# A nanobody against a Microbacterium phosphopantetheine-binding protein

The surface that the nanobody covers is mostly helical, with exposed nonpolar side chains set among hydroxyl groups and acidic residues. It belongs to a phosphopantetheine-binding protein from Microbacterium.

Target sequence: MSIDQISTDSSHVATSIRDYMTSGMSSPSAQALTDDDNIFELGFVTSLFAMQLLDFVEEEFSVEIPDDEITLANFSSVARLTALVTRLRDDHAA

Starting nanobody: QVQLQESGGGLVQAGGSLRLSCAASGSILSTAIMGWYRQAPGKQREFVAISGGDTAVYAGSVKGRFTISRDNAKNTVYLQMNSLEPEDTAVYYCNVLDRRRLYWGQGTQVTVSA

A model of the two together, with the target as the first chain:
Amino acid sequence: MSIDQISTDSSHVATSIRDYMTSGMSSPSAQALTDDDNIFELGFVTSLFAMQLLDFVEEEFSVEIPDDEITLANFSSVARLTALVTRLRDDHAA
Amino acid sequence: QVQLQESGGGLVQAGGSLRLSCAASGSILSTAIMGWYRQAPGKQREFVAISGGDTAVYAGSVKGRFTISRDNAKNTVYLQMNSLEPEDTAVYYCNVLDRRRLYWGQGTQVTVSA
């Protein structure tokens, strides 16, 4: 996969994740979410939502996240989860 | 199977402190997300603090007053609660997300009197 395809896929991945995260939130402030915001710290996300987010990501992007990468750091923001998904898609496509 | 047992709740005066413990039976990953949630009467359960790896995250209402810590050798997560306020009164629940499995404790009551 070329660098251009990776960059385009990453933007699409980020958009899809962002939309899922904000659609699961019941607050108007969800529309102000930035990609670097820590969603647990903002109080928008519970451990249950983290599991739902895991299921969404694996289904939407056809990836399998290793158990040891199901971590607070990787799931804490749109940017971090996008980076994980993009890396896993690159590894699968290689 | 993982079973969670909370302890350390009780009645305390405003300004006081409590330390909650949650011991997990069974094997859990060191990267498992462990933490605390609370539910006051008539309210939704809300996030308090979680820990995973080297990271700890706190709800804004408890930052600076509560500290989450973890002893992986004992499979135990702690919540040190200082400068308690009546608004902290709730049932506190331990929660663990490990290897795609979500576990909840039975809860421990914390009551802060004015």

Residues are numbered sequentially along each chain, without an antibody numbering scheme. All structures and binding effects here are computed estimates that experiments would have to confirm.

At the outset, the binder's CDR1 and CDR2 loops lie against target Phe40, Glu41, Asp67, Thr71 and Leu72. Framework Tyr37 and CDR3 Asn95 hydrogen-bond to target Ser47, and the rest of CDR3 spans target Leu48 and Met51 to reach Glu58 and Asp67. Each round applies its swaps to the binder, starting from the best design so far.

## 1. Positions 52 and 100

In the p.Gly52Thr + p.Arg100Asn variant, the predicted bond with the target is far weaker than in the starting design. No reliable binding geometry emerges. Binder Arg100 forms salt bridges with target Glu58 and Asp67, which short, neutral asparagine cannot reproduce. Threonine also adds bulk where Gly52 grazes target Leu72, so either swap could contribute.

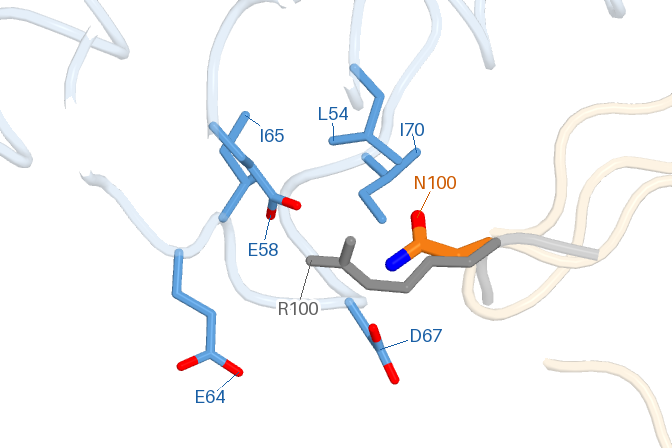
The p.Arg100Asn swap, laid onto the earlier pose near target Glu58, Ile65 and Asp67, with the old side chain gray, the new one orange and target residues blue. Throughout, dashed lines are the polar contacts of just the one model drawn; some don't hold up in repeat predictions, and the text doesn't count them.

## 2. Positions 33, 51, 52 and 99

Between the starting design and the p.Ile33Thr + p.Ser51Trp + p.Gly52Phe + p.Arg99Tyr variant, the better predicted binder is the starting design, by far. The variant has no credible placement. Threonine offers less nonpolar surface than Ile33 presents to target Thr71 and Leu72, two large rings replace small residues beside Leu72, and a positive charge near target Asp67 disappears.

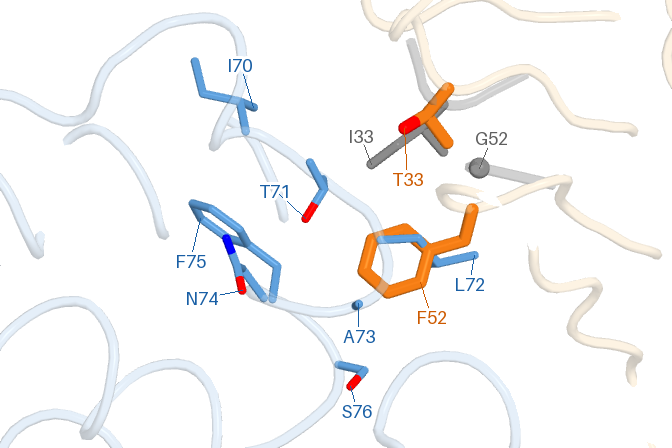
The p.Gly52Phe and p.Ile33Thr swaps, laid onto the earlier pose near target Thr71, Leu72 and Ala73.

## 3. Positions 34, 55, 57 and 100

With p.Met34Val + p.Thr55Leu + p.Val57Asn + p.Arg100Lys, the binder is predicted to hold the target more firmly. Where Val57 only packs, the amide of Asn57 hydrogen-bonds to the backbone of target Phe40 and Glu41. Binder position 55 shifts its contact from target Leu72 to Ala73. Lys100 loses the salt bridge to target Asp67 but keeps the one to Glu58, along with the Ile65 backbone hydrogen bond and packing against Leu54 and Ile70. Position 34 stays off the interface, and binder Leu97 gains target Ala50. No swap can be credited alone, and all four are carried forward.

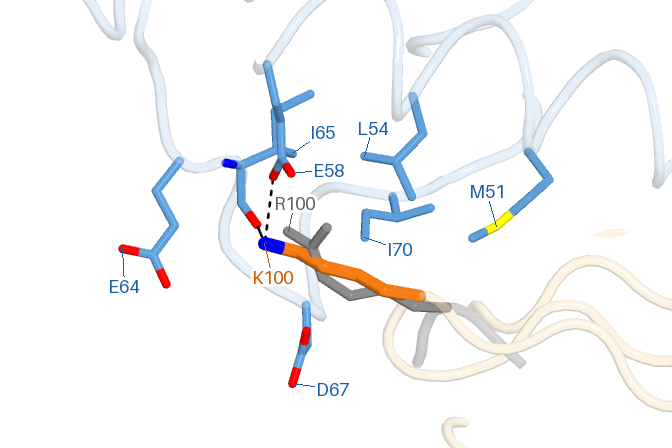
The p.Arg100Lys swap among target Leu54, Glu58, Ile65, Asp67 and Ile70.

## 4. Positions 32 and 99

Should p.Ala32Asn + p.Arg99Thr be made, recognition of the target is expected to improve. Position 32 has no lasting contact before or after, and Thr99 only brushes target Asp67, against which arginine rests. These contacts do not explain the gain, though the interface resettles: binder Ile33 reaches target Ser47, and Tyr37 adds hydrogen bonds to target Thr46 and the Leu48 backbone. Binder Leu29 leaves target Asp67, and Leu55 leaves Ala73 to lie against Phe40 and Leu72. Both swaps are kept.

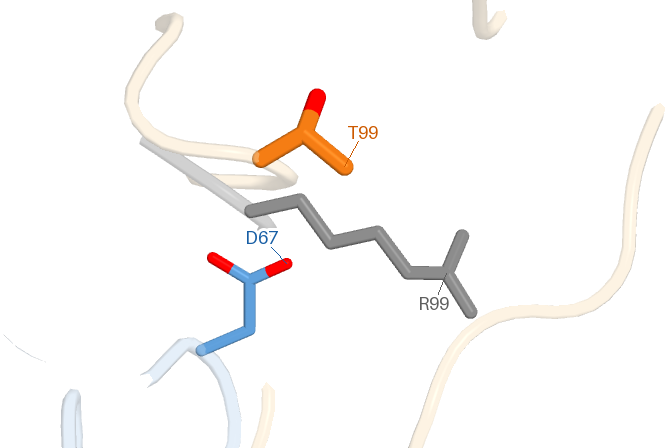
The p.Arg99Thr swap beside target Asp67.

## 5. Positions 55 and 102

As far as predicted binding goes, p.Leu55Ser + p.Leu102Ile is strongly detrimental. The complex cannot be modelled with confidence. Serine is too small and polar to cover target Phe40 and Leu72 as leucine does. Isoleucine branches closer to the backbone than Leu102 and may fit differently against target Leu48 and Met51. Neither swap is kept.

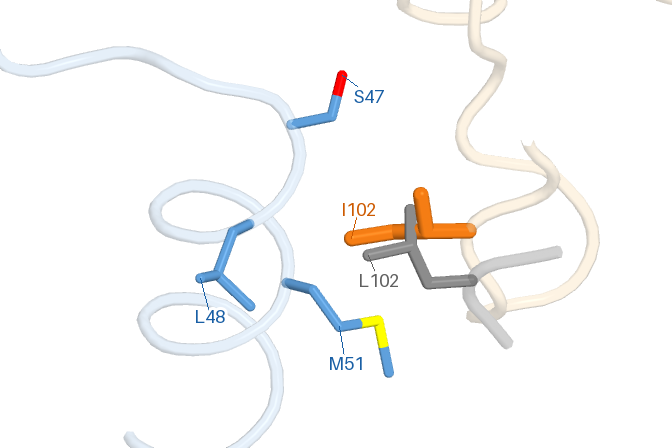
The p.Leu102Ile swap near target Ser47, Leu48 and Met51.

## 6. Positions 51 and 55

In the p.Ser51Arg + p.Leu55Pro variant, the computed bond with the target is much weaker than in the best design so far. Its orientation is unresolved. Proline constrains the CDR2 backbone and lacks leucine's reach toward target Phe40 and Leu72, while arginine brings bulk and charge near that nonpolar patch.

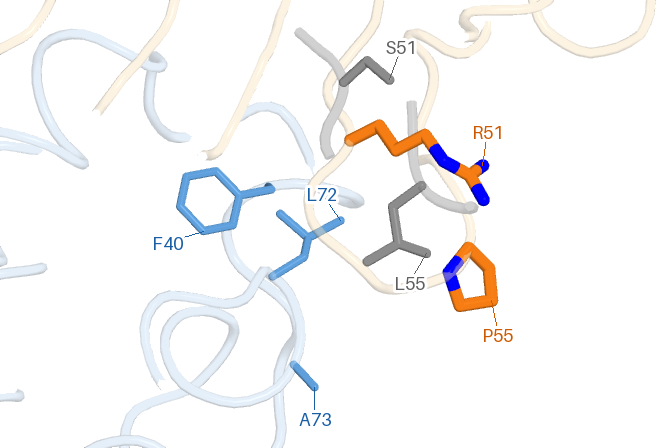
The p.Leu55Pro and p.Ser51Arg swaps near target Phe40, Leu72 and Ala73.

## 7. Positions 52, 95, 97 and 101

Between the best design so far and the p.Gly52Leu + p.Asn95Thr + p.Leu97Val + p.Arg101Ile variant, the predictions heavily favor the former. No dependable complex is obtained. Shorter side chains may fall short of target Ser47, which binder Asn95 hydrogen-bonds, and of target Ala50, Met51 and Ile70, which Leu97 covers. Gly52 and Arg101 scarcely meet the target but could influence loop shape.

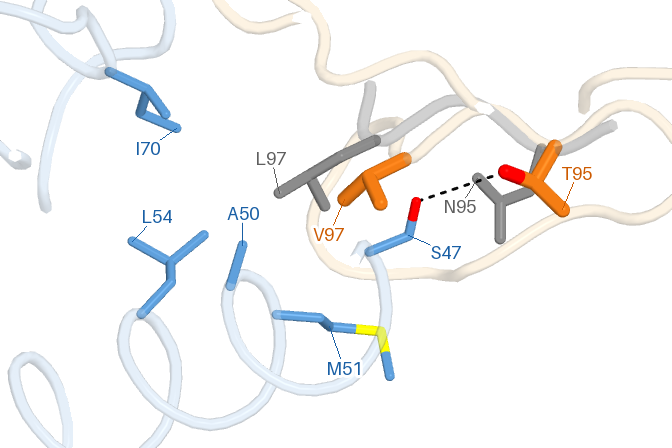
The p.Leu97Val and p.Asn95Thr swaps near target Ser47, Ala50, Met51 and Ile70.

## 8. Position 51

With p.Ser51Thr, the binder is modelled as gripping the target more firmly. Like serine, threonine only skims target Leu72. Binder Tyr37 even loses its hydrogen bond to target Thr46, and Ile50 its contact with target Val45, so the contacts offer no explanation. The added methyl group may steady the start of CDR2. This variant becomes the best design so far.

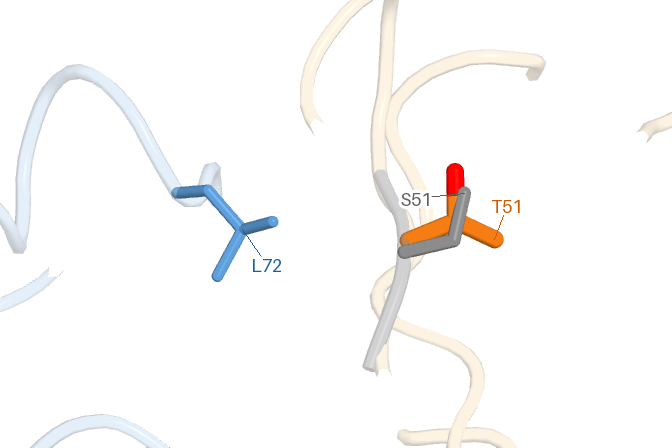
The p.Ser51Thr swap beside target Leu72.

## 9. Positions 33, 35, 100 and 101

Should p.Ile33Leu + p.Gly35Ala + p.Lys100Tyr + p.Arg101Lys be made, predicted recognition deteriorates sharply. The variant finds no convincing pose. Tyrosine cannot replace the salt bridge from binder Lys100 to target Glu58, a plausible cause. The subtler swaps alter side chains near target Ser47, Met51 and Leu72, and their effects cannot be separated.

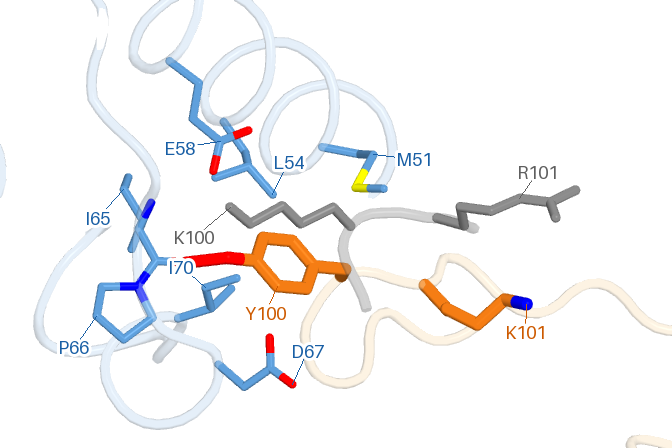
The p.Lys100Tyr and p.Arg101Lys swaps near target Met51, Leu54, Glu58 and Ile65.

## 10. Position 55

For computed binding, p.Leu55Val is highly detrimental. Leucine touches both target Phe40 and Leu72, whereas valine, one carbon shorter, retains only Leu72. Since nothing else is swapped, nonpolar character alone appears insufficient here: the side chain probably needs the length to span both residues. Leucine stays.

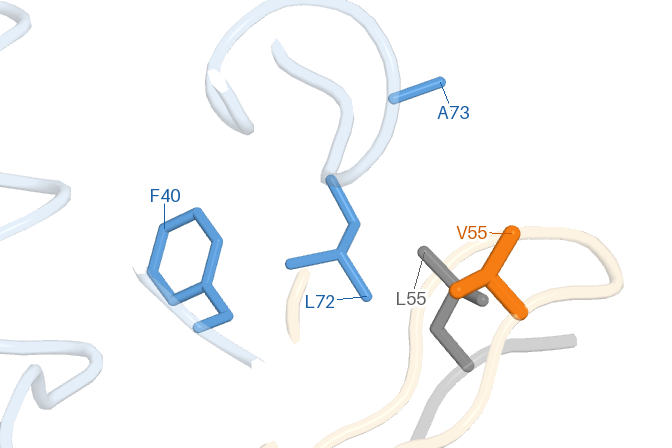
The p.Leu55Val swap near target Phe40, Leu72 and Ala73.

## 11. Positions 50, 95, 97 and 100

In the p.Ile50Phe + p.Asn95Phe + p.Leu97Phe + p.Lys100Arg variant, the bond with the target is predicted to be far weaker than in the best design so far. Its placement is uncertain. Binder Ile50 already fits against target Phe40, Thr46, Ser47 and Leu72, and three new rings may overcrowd the interface. Phe95 also cannot hydrogen-bond to target Ser47. Arginine, which pairs with target Glu58 in the starting design, is a less likely cause.

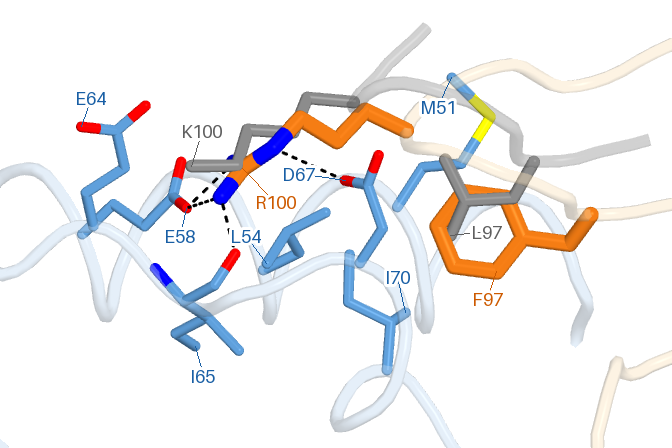
The p.Lys100Arg and p.Leu97Phe swaps near target Met51, Leu54, Glu58 and Ile70.

## 12. Positions 56 and 57

Of the best design so far and the p.Ala56Ser + p.Asn57Glu variant, the former is the much better predicted binder. Glu57 packs against target Phe40 and Glu41 but loses asparagine's hydrogen bond to the Phe40 backbone. It also sets a negative charge beside Glu41, and repulsion probably contributes. Ser56 gives up alanine's faint contact with target Phe40, while binder Tyr37 loses its hold on target Leu48.

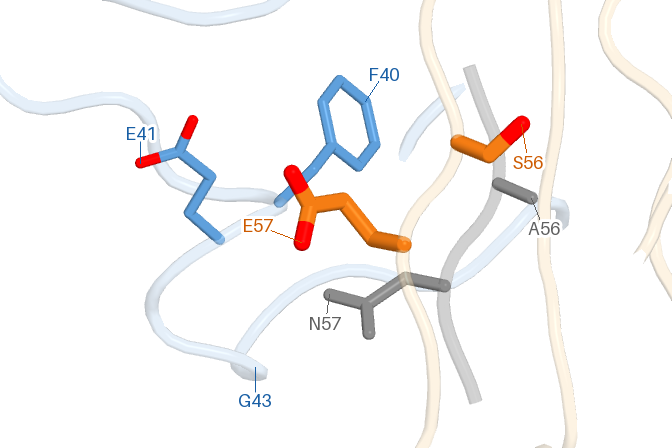
The p.Asn57Glu and p.Ala56Ser swaps near target Phe40, Glu41 and Gly43.

## 13. Position 100

With p.Lys100Asn, the binder is expected to hold the target far less firmly. No trustworthy pose remains. Lysine lays its hydrocarbon stem along target Leu54 and Ile70, pairs with Glu58 and hydrogen-bonds to the Ile65 backbone. Asparagine lacks both the length and the charge, which likely explains the loss. This swap alone might therefore account for round 1.

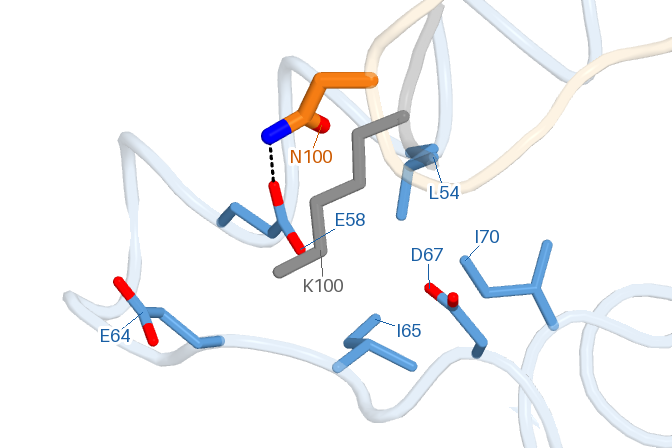
The p.Lys100Asn swap near target Leu54, Glu58, Ile65 and Ile70.

## 14. Positions 31, 51, 55 and 100

Should p.Thr31Asn + p.Thr51Ser + p.Leu55Thr + p.Lys100Arg be made, modelled recognition worsens greatly. The binding mode is left undefined. Three swaps restore starting residues, undoing the gain of round 8 and shortening position 55 much as valine does. The remaining one replaces binder Thr31, which rests on target Thr71. The loss cannot be assigned to any one of them.

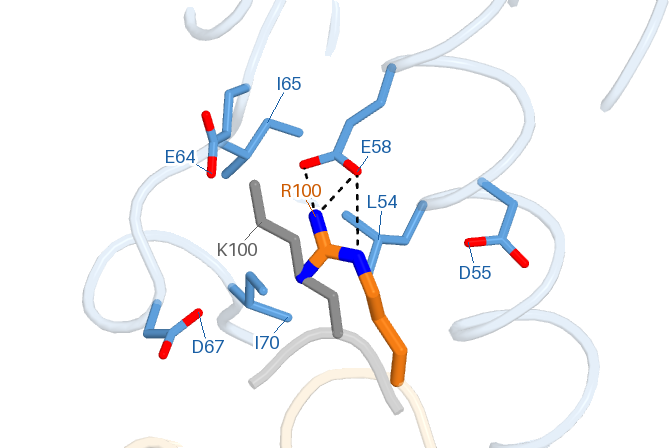
The p.Lys100Arg swap near target Leu54, Glu58, Ile65 and Asp67.

## 15. Positions 29, 31, 33 and 102

In terms of predicted binding, p.Leu29Met + p.Thr31Ser + p.Ile33Trp + p.Leu102Asn is severely detrimental. No clear docking arrangement results. Tryptophan may be too large for the space binder Ile33 fills among target Ser47, Thr71 and Leu72. Serine and asparagine offer less nonpolar surface to target Thr71 and Leu48, respectively, while methionine replaces the leucine beside target Asp68.

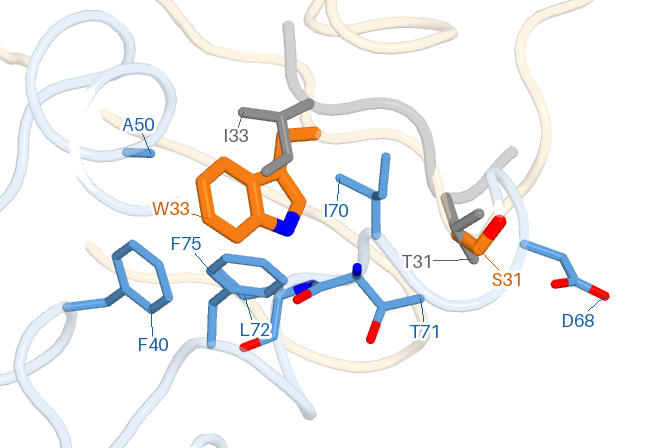
The p.Ile33Trp and p.Thr31Ser swaps near target Asp68, Thr71 and Leu72.

## 16. Positions 29 and 97

In the p.Leu29Lys + p.Leu97Trp variant, the computed bond with the target is much weaker than in the best design so far. Lys29 loses leucine's contact with target Asp68 and finds no steady partner. Trp97 keeps target Ala50, Met51 and Ile70 and adds Leu54, but binder Lys100 stops packing against target Glu58. The ring may gain surface at the cost of disturbing its neighbors.

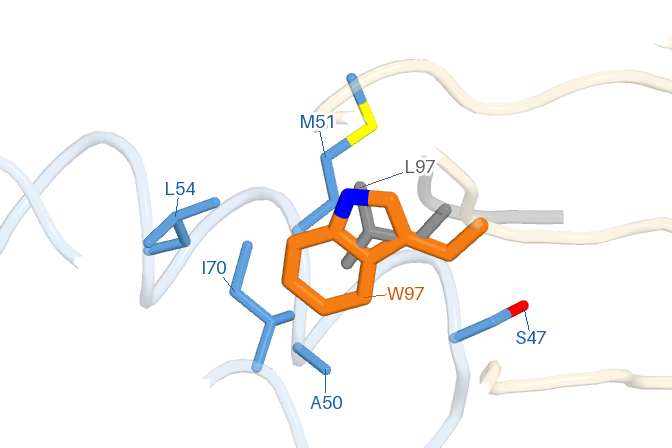
The p.Leu97Trp swap among target Ala50, Met51, Leu54 and Ile70.

## 17. Positions 31, 35, 57 and 97

Between the best design so far and the p.Thr31Gln + p.Gly35Ile + p.Asn57Ala + p.Leu97Phe variant, the former is predicted to bind far better. The variant cannot be positioned reliably. Alanine removes the amide that bonds to the target Phe40 backbone, and the other swaps enlarge side chains facing target Thr71, Ser47 and Met51, possibly crowding the fit.

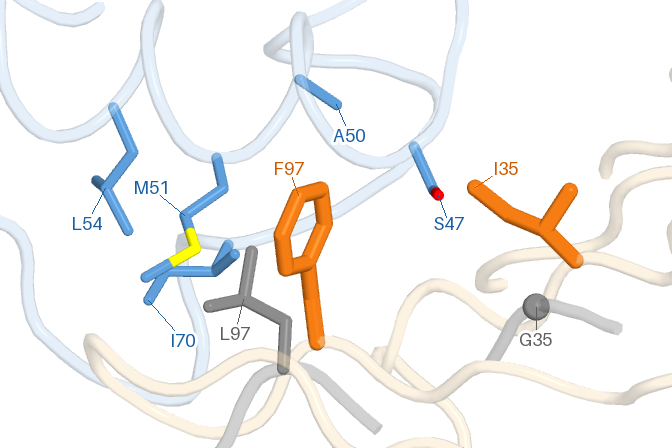
The p.Leu97Phe and p.Gly35Ile swaps near target Ser47, Ala50, Met51 and Ile70.

## 18. Position 29

With p.Leu29Lys, the binder is predicted to hold the target about as firmly as before. Packing on target Asp68 gives way to a salt bridge with Asp67, and binder Thr99 gains a backbone hydrogen bond to that residue. Binder Asp98 also approaches target Asp67, and their like charges may offset the gains. The swap is not kept, but its neutrality points to Trp97 as the main liability in round 16.

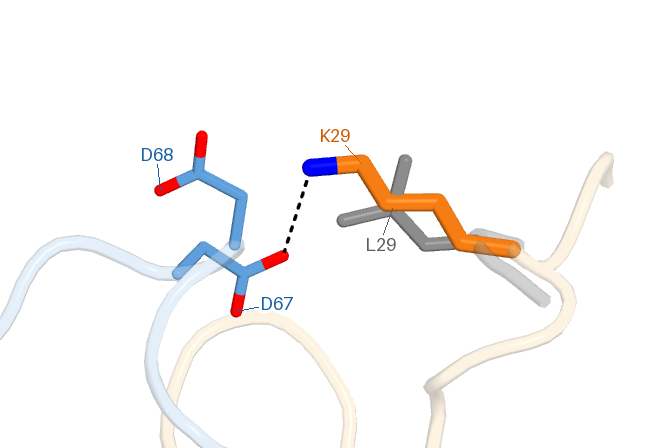
The p.Leu29Lys swap beside target Asp67 and Asp68.

## What the target asks of a binder

The best design overall comes from round 8 and carries p.Ala32Asn + p.Met34Val + p.Ser51Thr + p.Thr55Leu + p.Val57Asn + p.Arg99Thr + p.Arg100Lys. Its predicted binding is far better than that of the starting design, with moderate confidence in the modelled interface.

Final nanobody: QVQLQESGGGLVQAGGSLRLSCAASGSILSTNIVGWYRQAPGKQREFVAITGGDLANYAGSVKGRFTISRDNAKNTVYLQMNSLEPEDTAVYYCNVLDTKRLYWGQGTQVTVSA

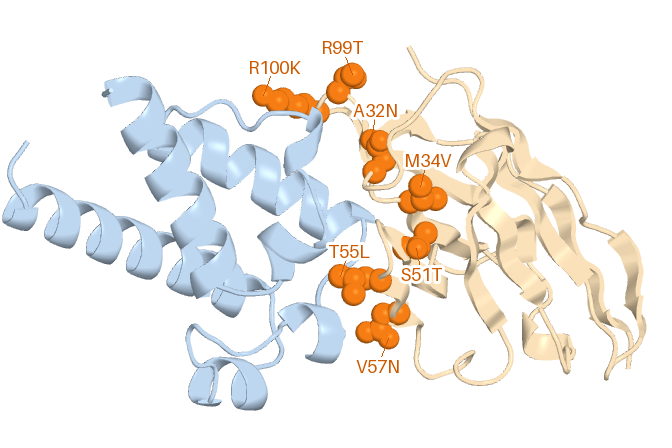
The whole final complex, with the target pale blue, the binder pale orange and side chains that differ from the start as orange spheres.

The predictions favor medium-sized aliphatic side chains on the target's nonpolar patches: binder Leu55 spanning target Phe40 and Leu72, Ile33 and Ile50 also meeting Leu72, Leu97 over Ala50, Met51 and Ile70, and Leu102 with Trp104 against Leu48. For polar anchors, they favor a long, positive side chain at binder position 100 facing target Glu58, a neutral amide at 57 for the target Phe40 backbone, and Tyr37 and Asn95 bonding to target Ser47. Threonine is preferred to serine at binder position 51, while position 29 accepts leucine or lysine.

The clearest things to avoid are shortening binder Leu55 and giving position 100 a short, neutral side chain. On evidence from combined swaps, the predictions also disfavor an acid facing target Glu41 and large aromatic rings in place of the binder's aliphatic contacts, especially at position 97.